Side-chain replacements in a minibinder against a Kunitz family protease inhibitor

Target, a Kunitz family trypsin and protease inhibitor protein from Pentapetalae: MQFKTSTHKMKTILLLILFSTASLSLGQPSPDAVRDIDGNLVRSGTEYYILPVFRGRGGGVTLAPTRNESCPLDVVQEGFELDDGLPLTFTPVDPKKGVIRESTDLNIIFSASSICIQSNVWMLEEYEGQRIISGRGTAGNPGGETISNWFKIEKYENGYKLVYCPTVCDLCRPVCGDIGVVFAENGSRRLAISDVPFKIKFRKA

Starting minibinder, 69 residues: MRLAPFPVFVFPASPELTPDEIREAIAEAARRLRAEGYPRAREDNILVRYRPLGPDRGEIEVIRARVPD

The predicted pose of the binder on its target:
């Protein structure tokens, strides 16, 4: 009597057990911390500039009118490489977290006021066939009513990228995308959903 | 559009920044820019920030201005 089939079944079962055990043993690692250009942790409530990794192609991130109207202000890249844009803060969905981590839901808020009297919280909205970012968002209140106000930072090559893929509403089906620089008809460098991510770094203000 | 030179316009402000204080600071910054050789300076291209100086007072600082060429 030969029991070769028994040996083959044992190898298959052992592989499944080892694969399952290995998955359970590894657990769920915490996402990596986001770091600034000096290698320091990026912290909630601290002010930063969002700068391009390739500074020869425009400057930092700021607010400007882009719609042939005075208001609202939209999130744009500065046209001149020496212009760092505006300081901003990151606020995690859990307000008790002090360290900003990759793949976590964030509000992004400019530390500035304008004649438009808008919150300057980042919000994804559709305008003229583009999915652009305005300064008309609302901070906090995670869920369906704020689904457009949440962004993530992801590692991207030798820098970071911004991503719209909120996970604050289980019943929502947001259309995810990377944030890049898309030109408006008037030449403004809008931050918008794009197939070409805007590669960024952070400098403490 | 071009950034104005970094003028330091600072205006007294209450400890709690109000929309009316923001509007007045921006209007005054635009007036000063026009007087300084930027006759097409616009309020919608000026940004301000509150600077606390103590528990009972602060300042509104003009942090950005863009003007048409």
């Amino acid at each position: 009597m030969q029991f070769k089939t028994s040996t083959h079944k044992m190898k298959t079962i052992l592989l499944l057990i080892l694969f399952s055990t290995a998955s359970l043993s590894l657990g769920q690692p915490s996402p990596d911390a986001v770091r600034d250009i000096d290698g320091n942790l990026v912290r909630s409530g601290t002010e930063y500039y969002i700068l391009p990794v390739f500074r020869g192609r425009g400057g930092g991130v700021t607010l400007a009118p882009t719609r042939n109207e005075s208001c609202p202000l939209d999130v744009v890249q500065e046209g001149f490489e020496l212009d760092d844009g505006l300081p901003l803060t990151f606020t995690p969905v859990d307000p008790k977290k002090g360290v900003i981590r990759e793949s976590t839901d964030l509000n992004i808020i400019f530390s500035a006021s304008s004649i438009c009297i808008q919150s300057n919280v980042w919000m994804l909205e559709e305008y003229e066939g583009q999915r652009i970012i305005s300064g008309r968002g609302t901070a906090g209140n995670p869920g369906g009513e704020t689904i457009s106000n949440w962004f993530k930072i992801e590692k991207y090559e030798n820098g970071y990228k911004l991503v719209y893929c909120p996970t604050v509403c289980d019943l929502c089906r947001p259309v995810c995308g990377d944030i890049g620089v898309v030109f408006a008809e008037n030449g403004s460098r809008r931050l918008a959903i794009s197939d070409v991510p805007f590669k960024i770094k952070f400098r403490k203000a | 559009m071009r950034l104005a030179p970094f003028p330091v316009f600072v205006f007294p402000a209450s400890p709690e920044l109000t929309p009316d204080e923001i509007r007045e600071a921006i209007a005054e910054a635009a007036r000063r820019l026009r007087a300084e050789g930027y006759p097409r300076a616009r309020e919608d291209n000026i940004l301000v920030r509150y600077r606390p100086l103590g528990p009972d007072r602060g300042e509104i600082e003009v942090i950005r201005a863009r003007v048409p060429d």

The site consists mostly of target loops. The binder's first helix lies against target Ser113, Ser114, Ile115 and Ile117, and its second strand makes a backbone hydrogen bond with target Ser113. Target Leu86 offers a further nonpolar surface, Ser70 a hydrogen bond, and Glu47 and Glu78 charges that pair with binder arginines. Every structure and binding outcome here is computed, not measured.

Each round alters the parent sequence, meaning the best design so far. Replacements always refer to the binder.

Round 1. In which direction, if any, does Arg64Thr move binding? Result: Predicted binding improves, and Thr64 is carried forward. On the binder's third strand, Arg64 forms a salt bridge with target Glu78, whereas threonine only grazes target Leu86. The contacts do not readily explain the gain, though an uncharged residue may sit more comfortably beside that leucine.

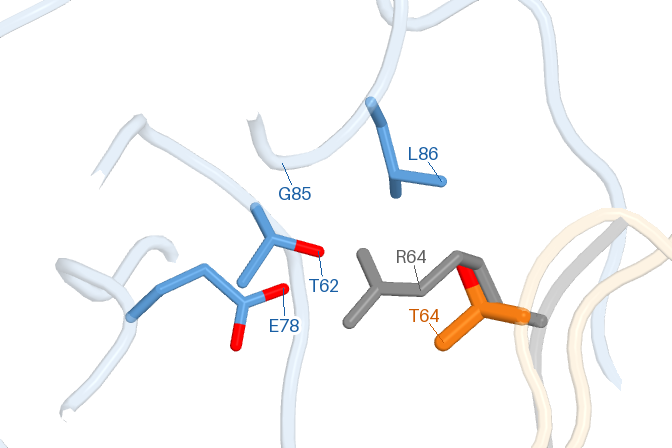
Arg64Thr near target Thr62, Glu78, Gly85 and Leu86, with the old side chain gray, the new one orange and target residues blue. In every panel, a dashed line is a polar contact in that particular model; the text follows the consensus of the predictions, so the two can differ.

Round 2. Would passing over Leu3Ala mean missing a better binder? Result: No, predicted binding declines, and the parent sequence stands. Binder Leu3 rests against target Asp83 from a loop, and alanine scarcely reaches it. The longer side chain probably supplies useful surface contact.

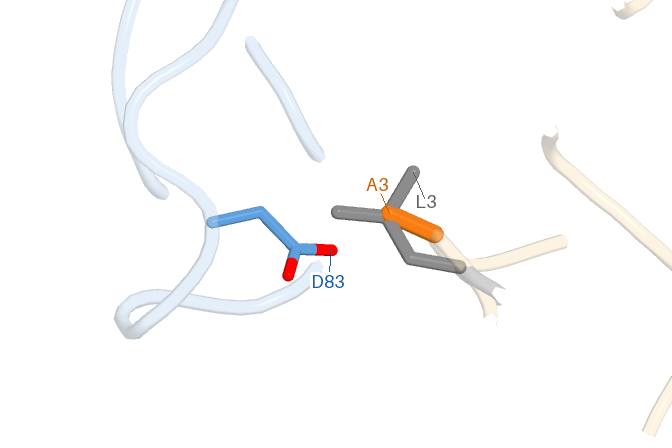
Leu3Ala beside target Asp83.

Round 3. Would you expect Leu17Ser to loosen the binder's hold? Result: Yes, the modelled hold loosens greatly, so Leu17 stays. This binder loop residue only brushes target Ser113, yet the serine variant cannot be placed reliably on the target. So slight a contact hardly explains the loss; leucine may instead support the loop leading into the first helix.

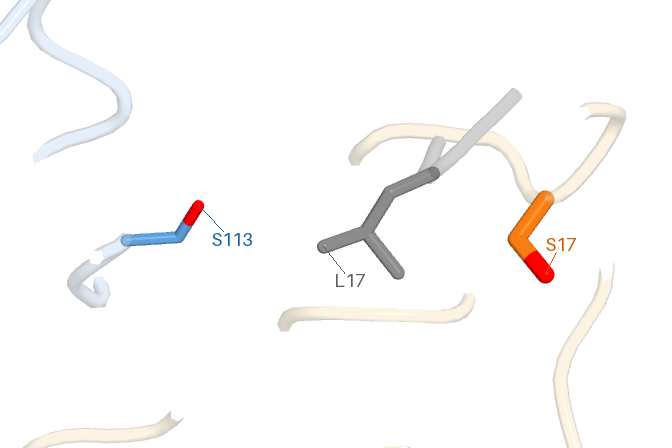
Leu17Ser, laid onto the parent's pose, near target Ser113.

Round 4. Does Glu43Val + Asp44Trp + Leu47Trp make a better, worse or equivalent binder? Result: A far worse binder is predicted, and none of these is kept. In the parent, loop residue Glu43 skims target Ile115, Asp44 hydrogen-bonds to target Ser70, and second-strand Leu47 nestles against target Leu63, Leu86 and Ser114. The variant has no dependable bound arrangement. Two bulky tryptophans may crowd the interface, but no replacement can be blamed individually.

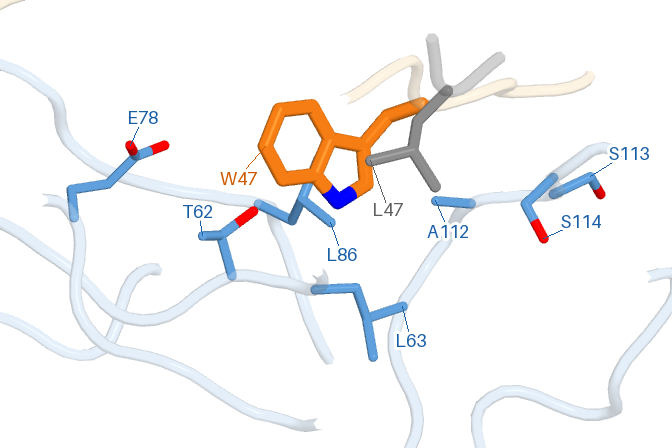
Leu47Trp, laid onto the parent's pose, among target residues including Leu63, Leu86 and Ser114.

Round 5. Does Ile60Leu weaken or strengthen binding? Result: It strengthens predicted binding, and Leu60 joins the parent sequence. Neither residue at this third-strand position keeps contact with the target, so the interface offers no explanation. Moving the side chain's branch point might improve packing within the binder.

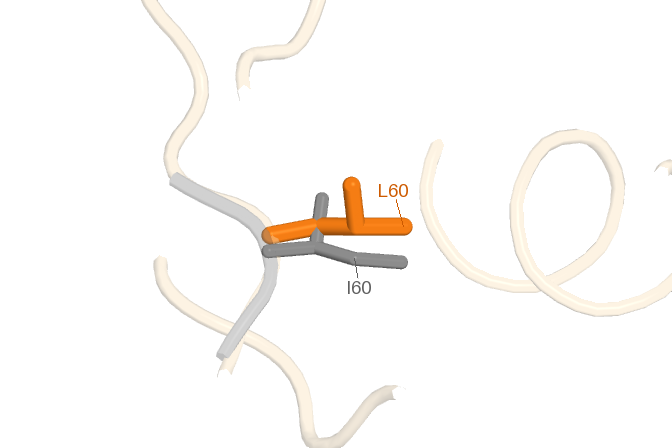
Ile60Leu, with no target residue close enough to draw.

Round 6. Does Glu36Met + Asp44Glu + Tyr50His damage binding? Result: It doesn't; computed binding improves, and all three are carried forward. Binder Glu44, like aspartate, lies against target Pro65 and Ser70 and hydrogen-bonds to the serine. Positions 36, in the first helix, and 50, in the second strand, make no lasting target contact before or after. Elsewhere, binder Arg23 regains contact with target Ile115, and binder Leu47 with target Leu86. The binder may settle more snugly, though the responsible replacement is unknown.

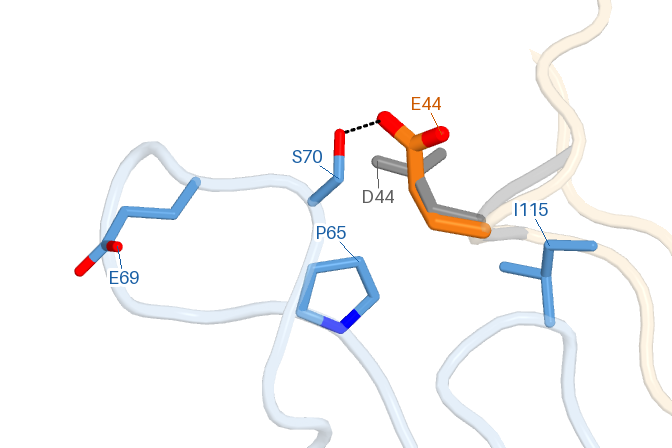
Asp44Glu with target Pro65, Glu69, Ser70 and Ile115.

Round 7. Which way, if at all, does binding shift with Ile22Met + Arg23Asn + Arg49Leu? Result: Predicted binding deteriorates sharply, and the parent sequence is retained. In the parent's helix, Ile22 meets target Ser113 and Ile117, and Arg23 meets target Ile115 and Ile117. On its second strand, Arg49 pairs with target Glu47 and leans on target Pro87. The variant finds no convincing position, plausibly because it disturbs helix packing while removing the charge needed for a salt bridge.

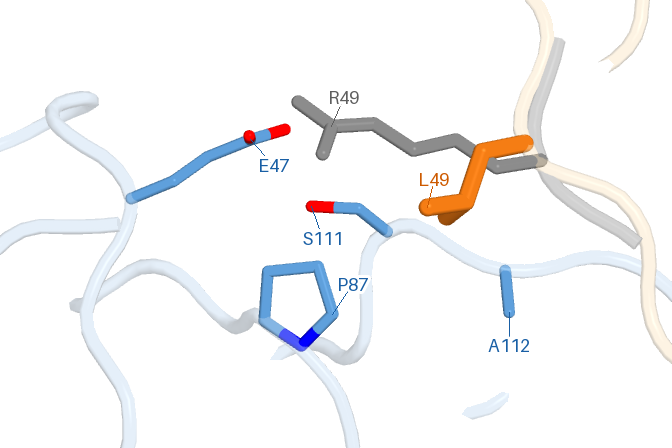
Arg49Leu with target Glu47, Pro87, Ser111 and Ala112.

Round 8. Would leaving out Glu43Ala + Leu47Phe + Pro55Arg mean overlooking a better binder? Result: No, modelled binding falls steeply, and the set is dropped. Binder Ala43 keeps the contact with target Ile115, and loop position 55 still has no regular target partner. Phe47 retains leucine's contacts with target Leu63, Leu86 and Ser114 and adds Leu73 and Ala112. Binder Ile63 gains target Pro87, but binder Glu44 leaves target Pro65, and binder Arg66 loses its hydrogen bond to target Thr62. The ring may displace the binder, or losing proline may relax a loop; added contacts need not mean a better fit.

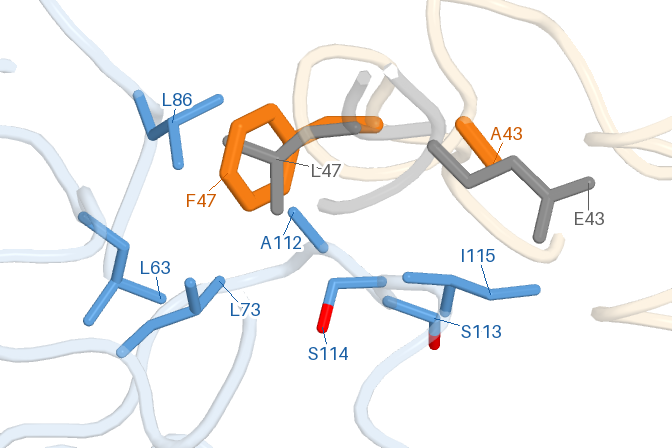
Leu47Phe + Glu43Ala among target residues including Leu63, Leu73, Leu86 and Ile115.

Round 9. Is Glu43Pro + Arg49His + Val62Ile likely to loosen the binder's hold? Result: Yes, the predicted hold is much looser, and the parent sequence stays. Binder Glu43 had touched target Ile115, and Arg49 had engaged target Glu47 and Pro87, while third-strand Val62 had no persistent target contact. The variant's placement is uncertain. Proline restricts the backbone, and histidine is shorter than arginine and mostly neutral, so either could contribute.

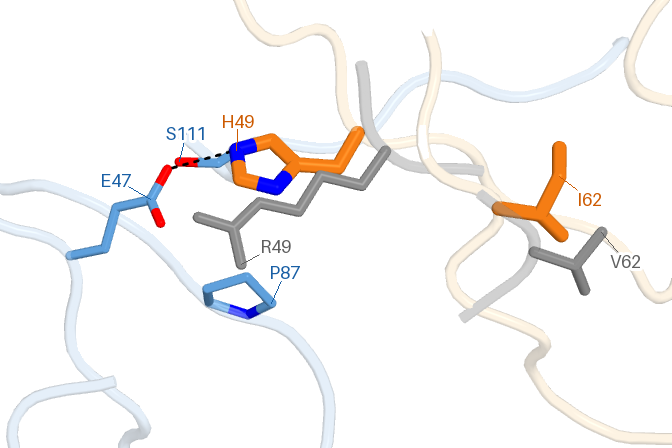
Arg49His + Val62Ile with target Glu47, Pro87 and Ser111.

Round 10. How does Ala41Ile + Thr64Leu compare: better, worse or equivalent? Result: It is a better binder by prediction, and both replacements enter the parent sequence. Binder Leu64 settles against target Leu86, which threonine only grazed. Loop position 41 has no sustained target contact in either form, but neighboring binder Arg42 gains a hydrogen bond to target Ser70. Nonpolar packing between the leucines is a plausible benefit, although an adjusted loop may matter too.

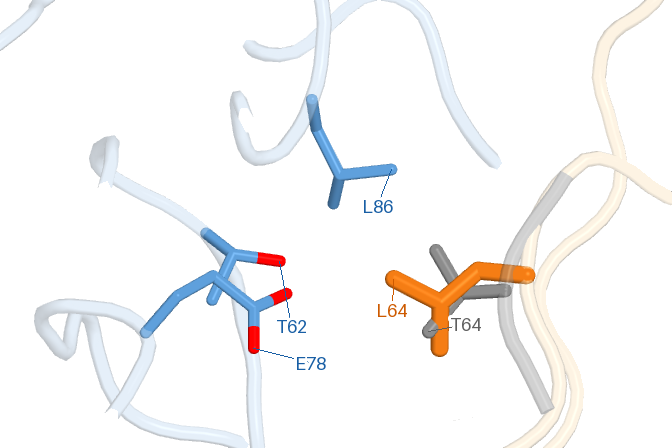
Thr64Leu with target Thr62, Glu78 and Leu86.

Round 11. Is binding weakened or strengthened by Glu44Leu? Result: Computed binding weakens greatly, so Glu44 remains. The binder's glutamate touches target Pro65 and hydrogen-bonds to target Ser70, whereas the leucine variant yields no trustworthy complex. Leucine's side chain cannot accept a hydrogen bond, which suggests that this polar link, available to both aspartate and glutamate, anchors the loop.

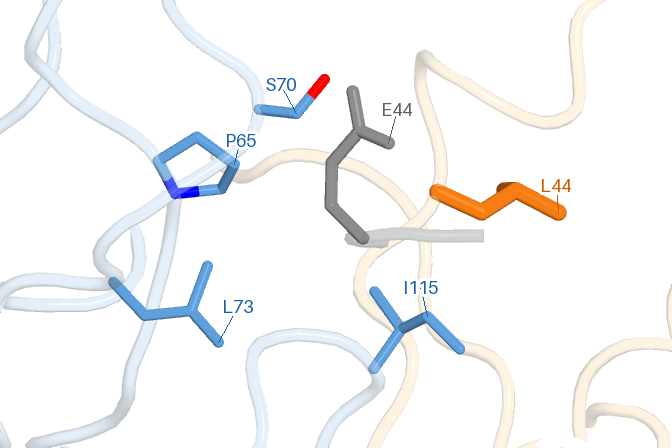
Glu44Leu, laid onto the parent's pose, with target Pro65, Ser70, Leu73 and Ile115.

Round 12. Does Glu44Ala + Leu47Ala + Arg66Glu harm binding? Result: It does; predicted binding suffers badly, and nothing is carried forward. In the parent, Glu44 bonds to target Ser70, and Leu47 covers target Leu86 and Ser114. Binder loop residue Arg66 forms a salt bridge with target Glu78 and hydrogen-bonds to target Thr62 and the target Leu63 backbone. No reliable placement emerges for the variant. The alanines probably strip away contacts while Glu66 repels target Glu78, but these effects cannot be separated.

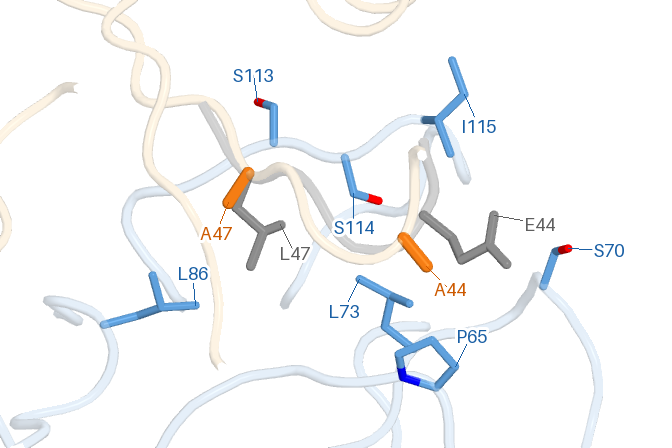
Leu47Ala + Glu44Ala, laid onto the parent's pose, near target residues including Pro65, Ser70, Leu86 and Ser114.

Round 13. What direction, if any, does binding take with Arg42Asn + Glu44Asp + Arg49Gln? Result: Modelled binding deteriorates heavily, leaving the parent sequence in place. Binder Asn42 loses arginine's hydrogen bond to target Ser70, while Asp44 preserves glutamate's contacts. Gln49 trades the salt bridge to target Glu47 for a hydrogen bond, and also touches target Ser111 and bonds to its backbone. Binder Asn45, Leu47 and Ile63 pick up target Pro65, Ala112 and Pro87, respectively. These additions may be poor compensation for the lost arginine interactions.

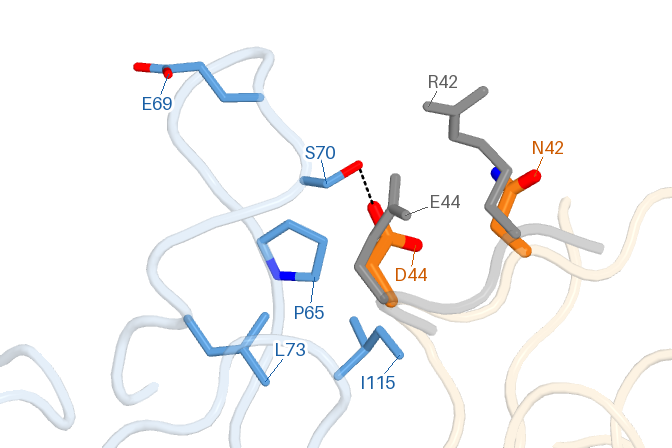
Glu44Asp + Arg42Asn near target residues including Pro65, Glu69 and Ser70.

Round 14. Would skipping Glu44Asp + Leu64Ser cost us a better binder? Result: No, binding is predicted to decline, and the pair is set aside. Binder Asp44 still engages target Pro65 and Ser70, but small, polar Ser64 hardly reaches target Leu86. Binder Glu43 also loses target Ile115, and binder Arg66 its hydrogen bond to target Thr62. Reduced nonpolar packing would fit round 10, though the shorter acid may share responsibility.

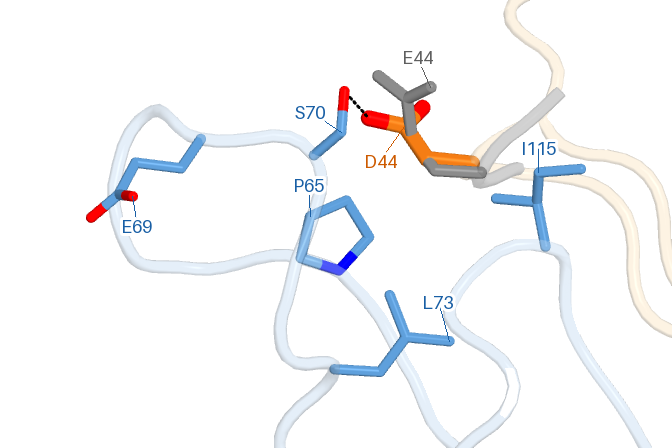
Glu44Asp with target Pro65, Glu69, Ser70, Leu73 and Ile115.

Round 15. Should we expect Ala4Val + Arg49His + His50Ala to loosen the hold? Result: Yes, the computed hold slackens greatly, and the parent sequence is unchanged. Binder His49 hydrogen-bonds to target Glu47 and touches target Ser111, but the salt bridge is gone. Loop position 4 and strand position 50 make no consistent target contact either way. Binder Leu47 and Ile63 gain target Ala112 and Pro87, respectively, while binder Pro19 and Ile22 lose target Ile117, and binder Glu44 loses target Pro65. The binder appears to shift, perhaps for lack of the charge pair.

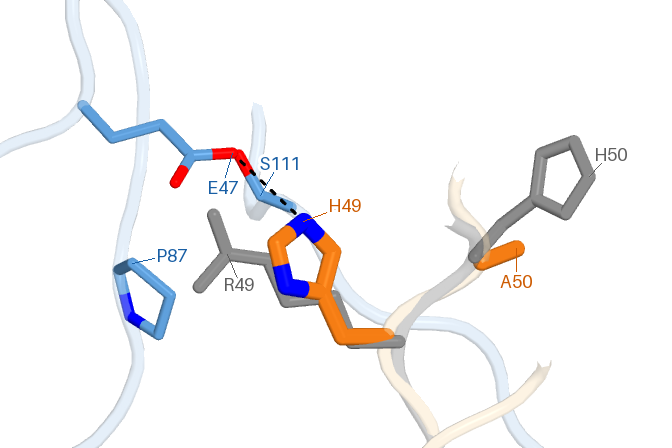
Arg49His + His50Ala with target Glu47, Pro87 and Ser111.

The best design overall comes from round 10 and carries Glu36Met + Ala41Ile + Asp44Glu + Tyr50His + Ile60Leu + Arg64Leu. It is predicted to bind far better than the start, with a confidently modelled interface.

Final sequence: MRLAPFPVFVFPASPELTPDEIREAIAEAARRLRAMGYPRIREENILVRHRPLGPDRGELEVILARVPD

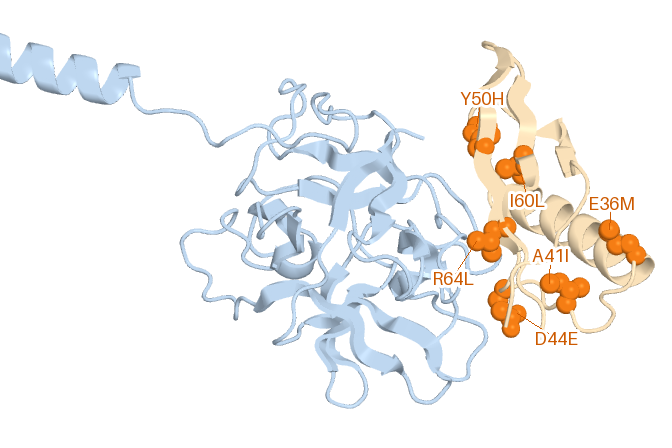
The whole final complex, with the target pale blue, the binder pale orange and side chains that differ from the start as orange spheres.

What does this target want from a binder? The predictions favor nonpolar packing supported by polar anchors. Binder Pro19, Ile22, Arg23 and Ile26 cover the target loop from Ser113 to Ile117, while binder Val48 pairs with its backbone. Leucines at binder positions 47 and 64 suit target Leu86. The favored anchors are a hydrogen-bond acceptor such as glutamate at 44 for target Ser70, and arginines at 42, 49 and 66 for target Ser70, Glu47 and Glu78, respectively. Of these anchors, only position 44 is tested alone. Single replacements also favor leucine at binder positions 3, 17 and 60, even though the latter two have little or no target contact.

The predictions argue against shrinking binder Leu3 or Leu17, or making position 44 nonpolar. With less certainty, because the replacements come in groups, they disfavor an aromatic residue or alanine at 47, serine at 64, loss of arginine at 49 and charge reversal at 66. Salt bridges are best judged by position: every variant lacking the one at 49 fares far worse, yet giving up the one at 64 improves predicted binding.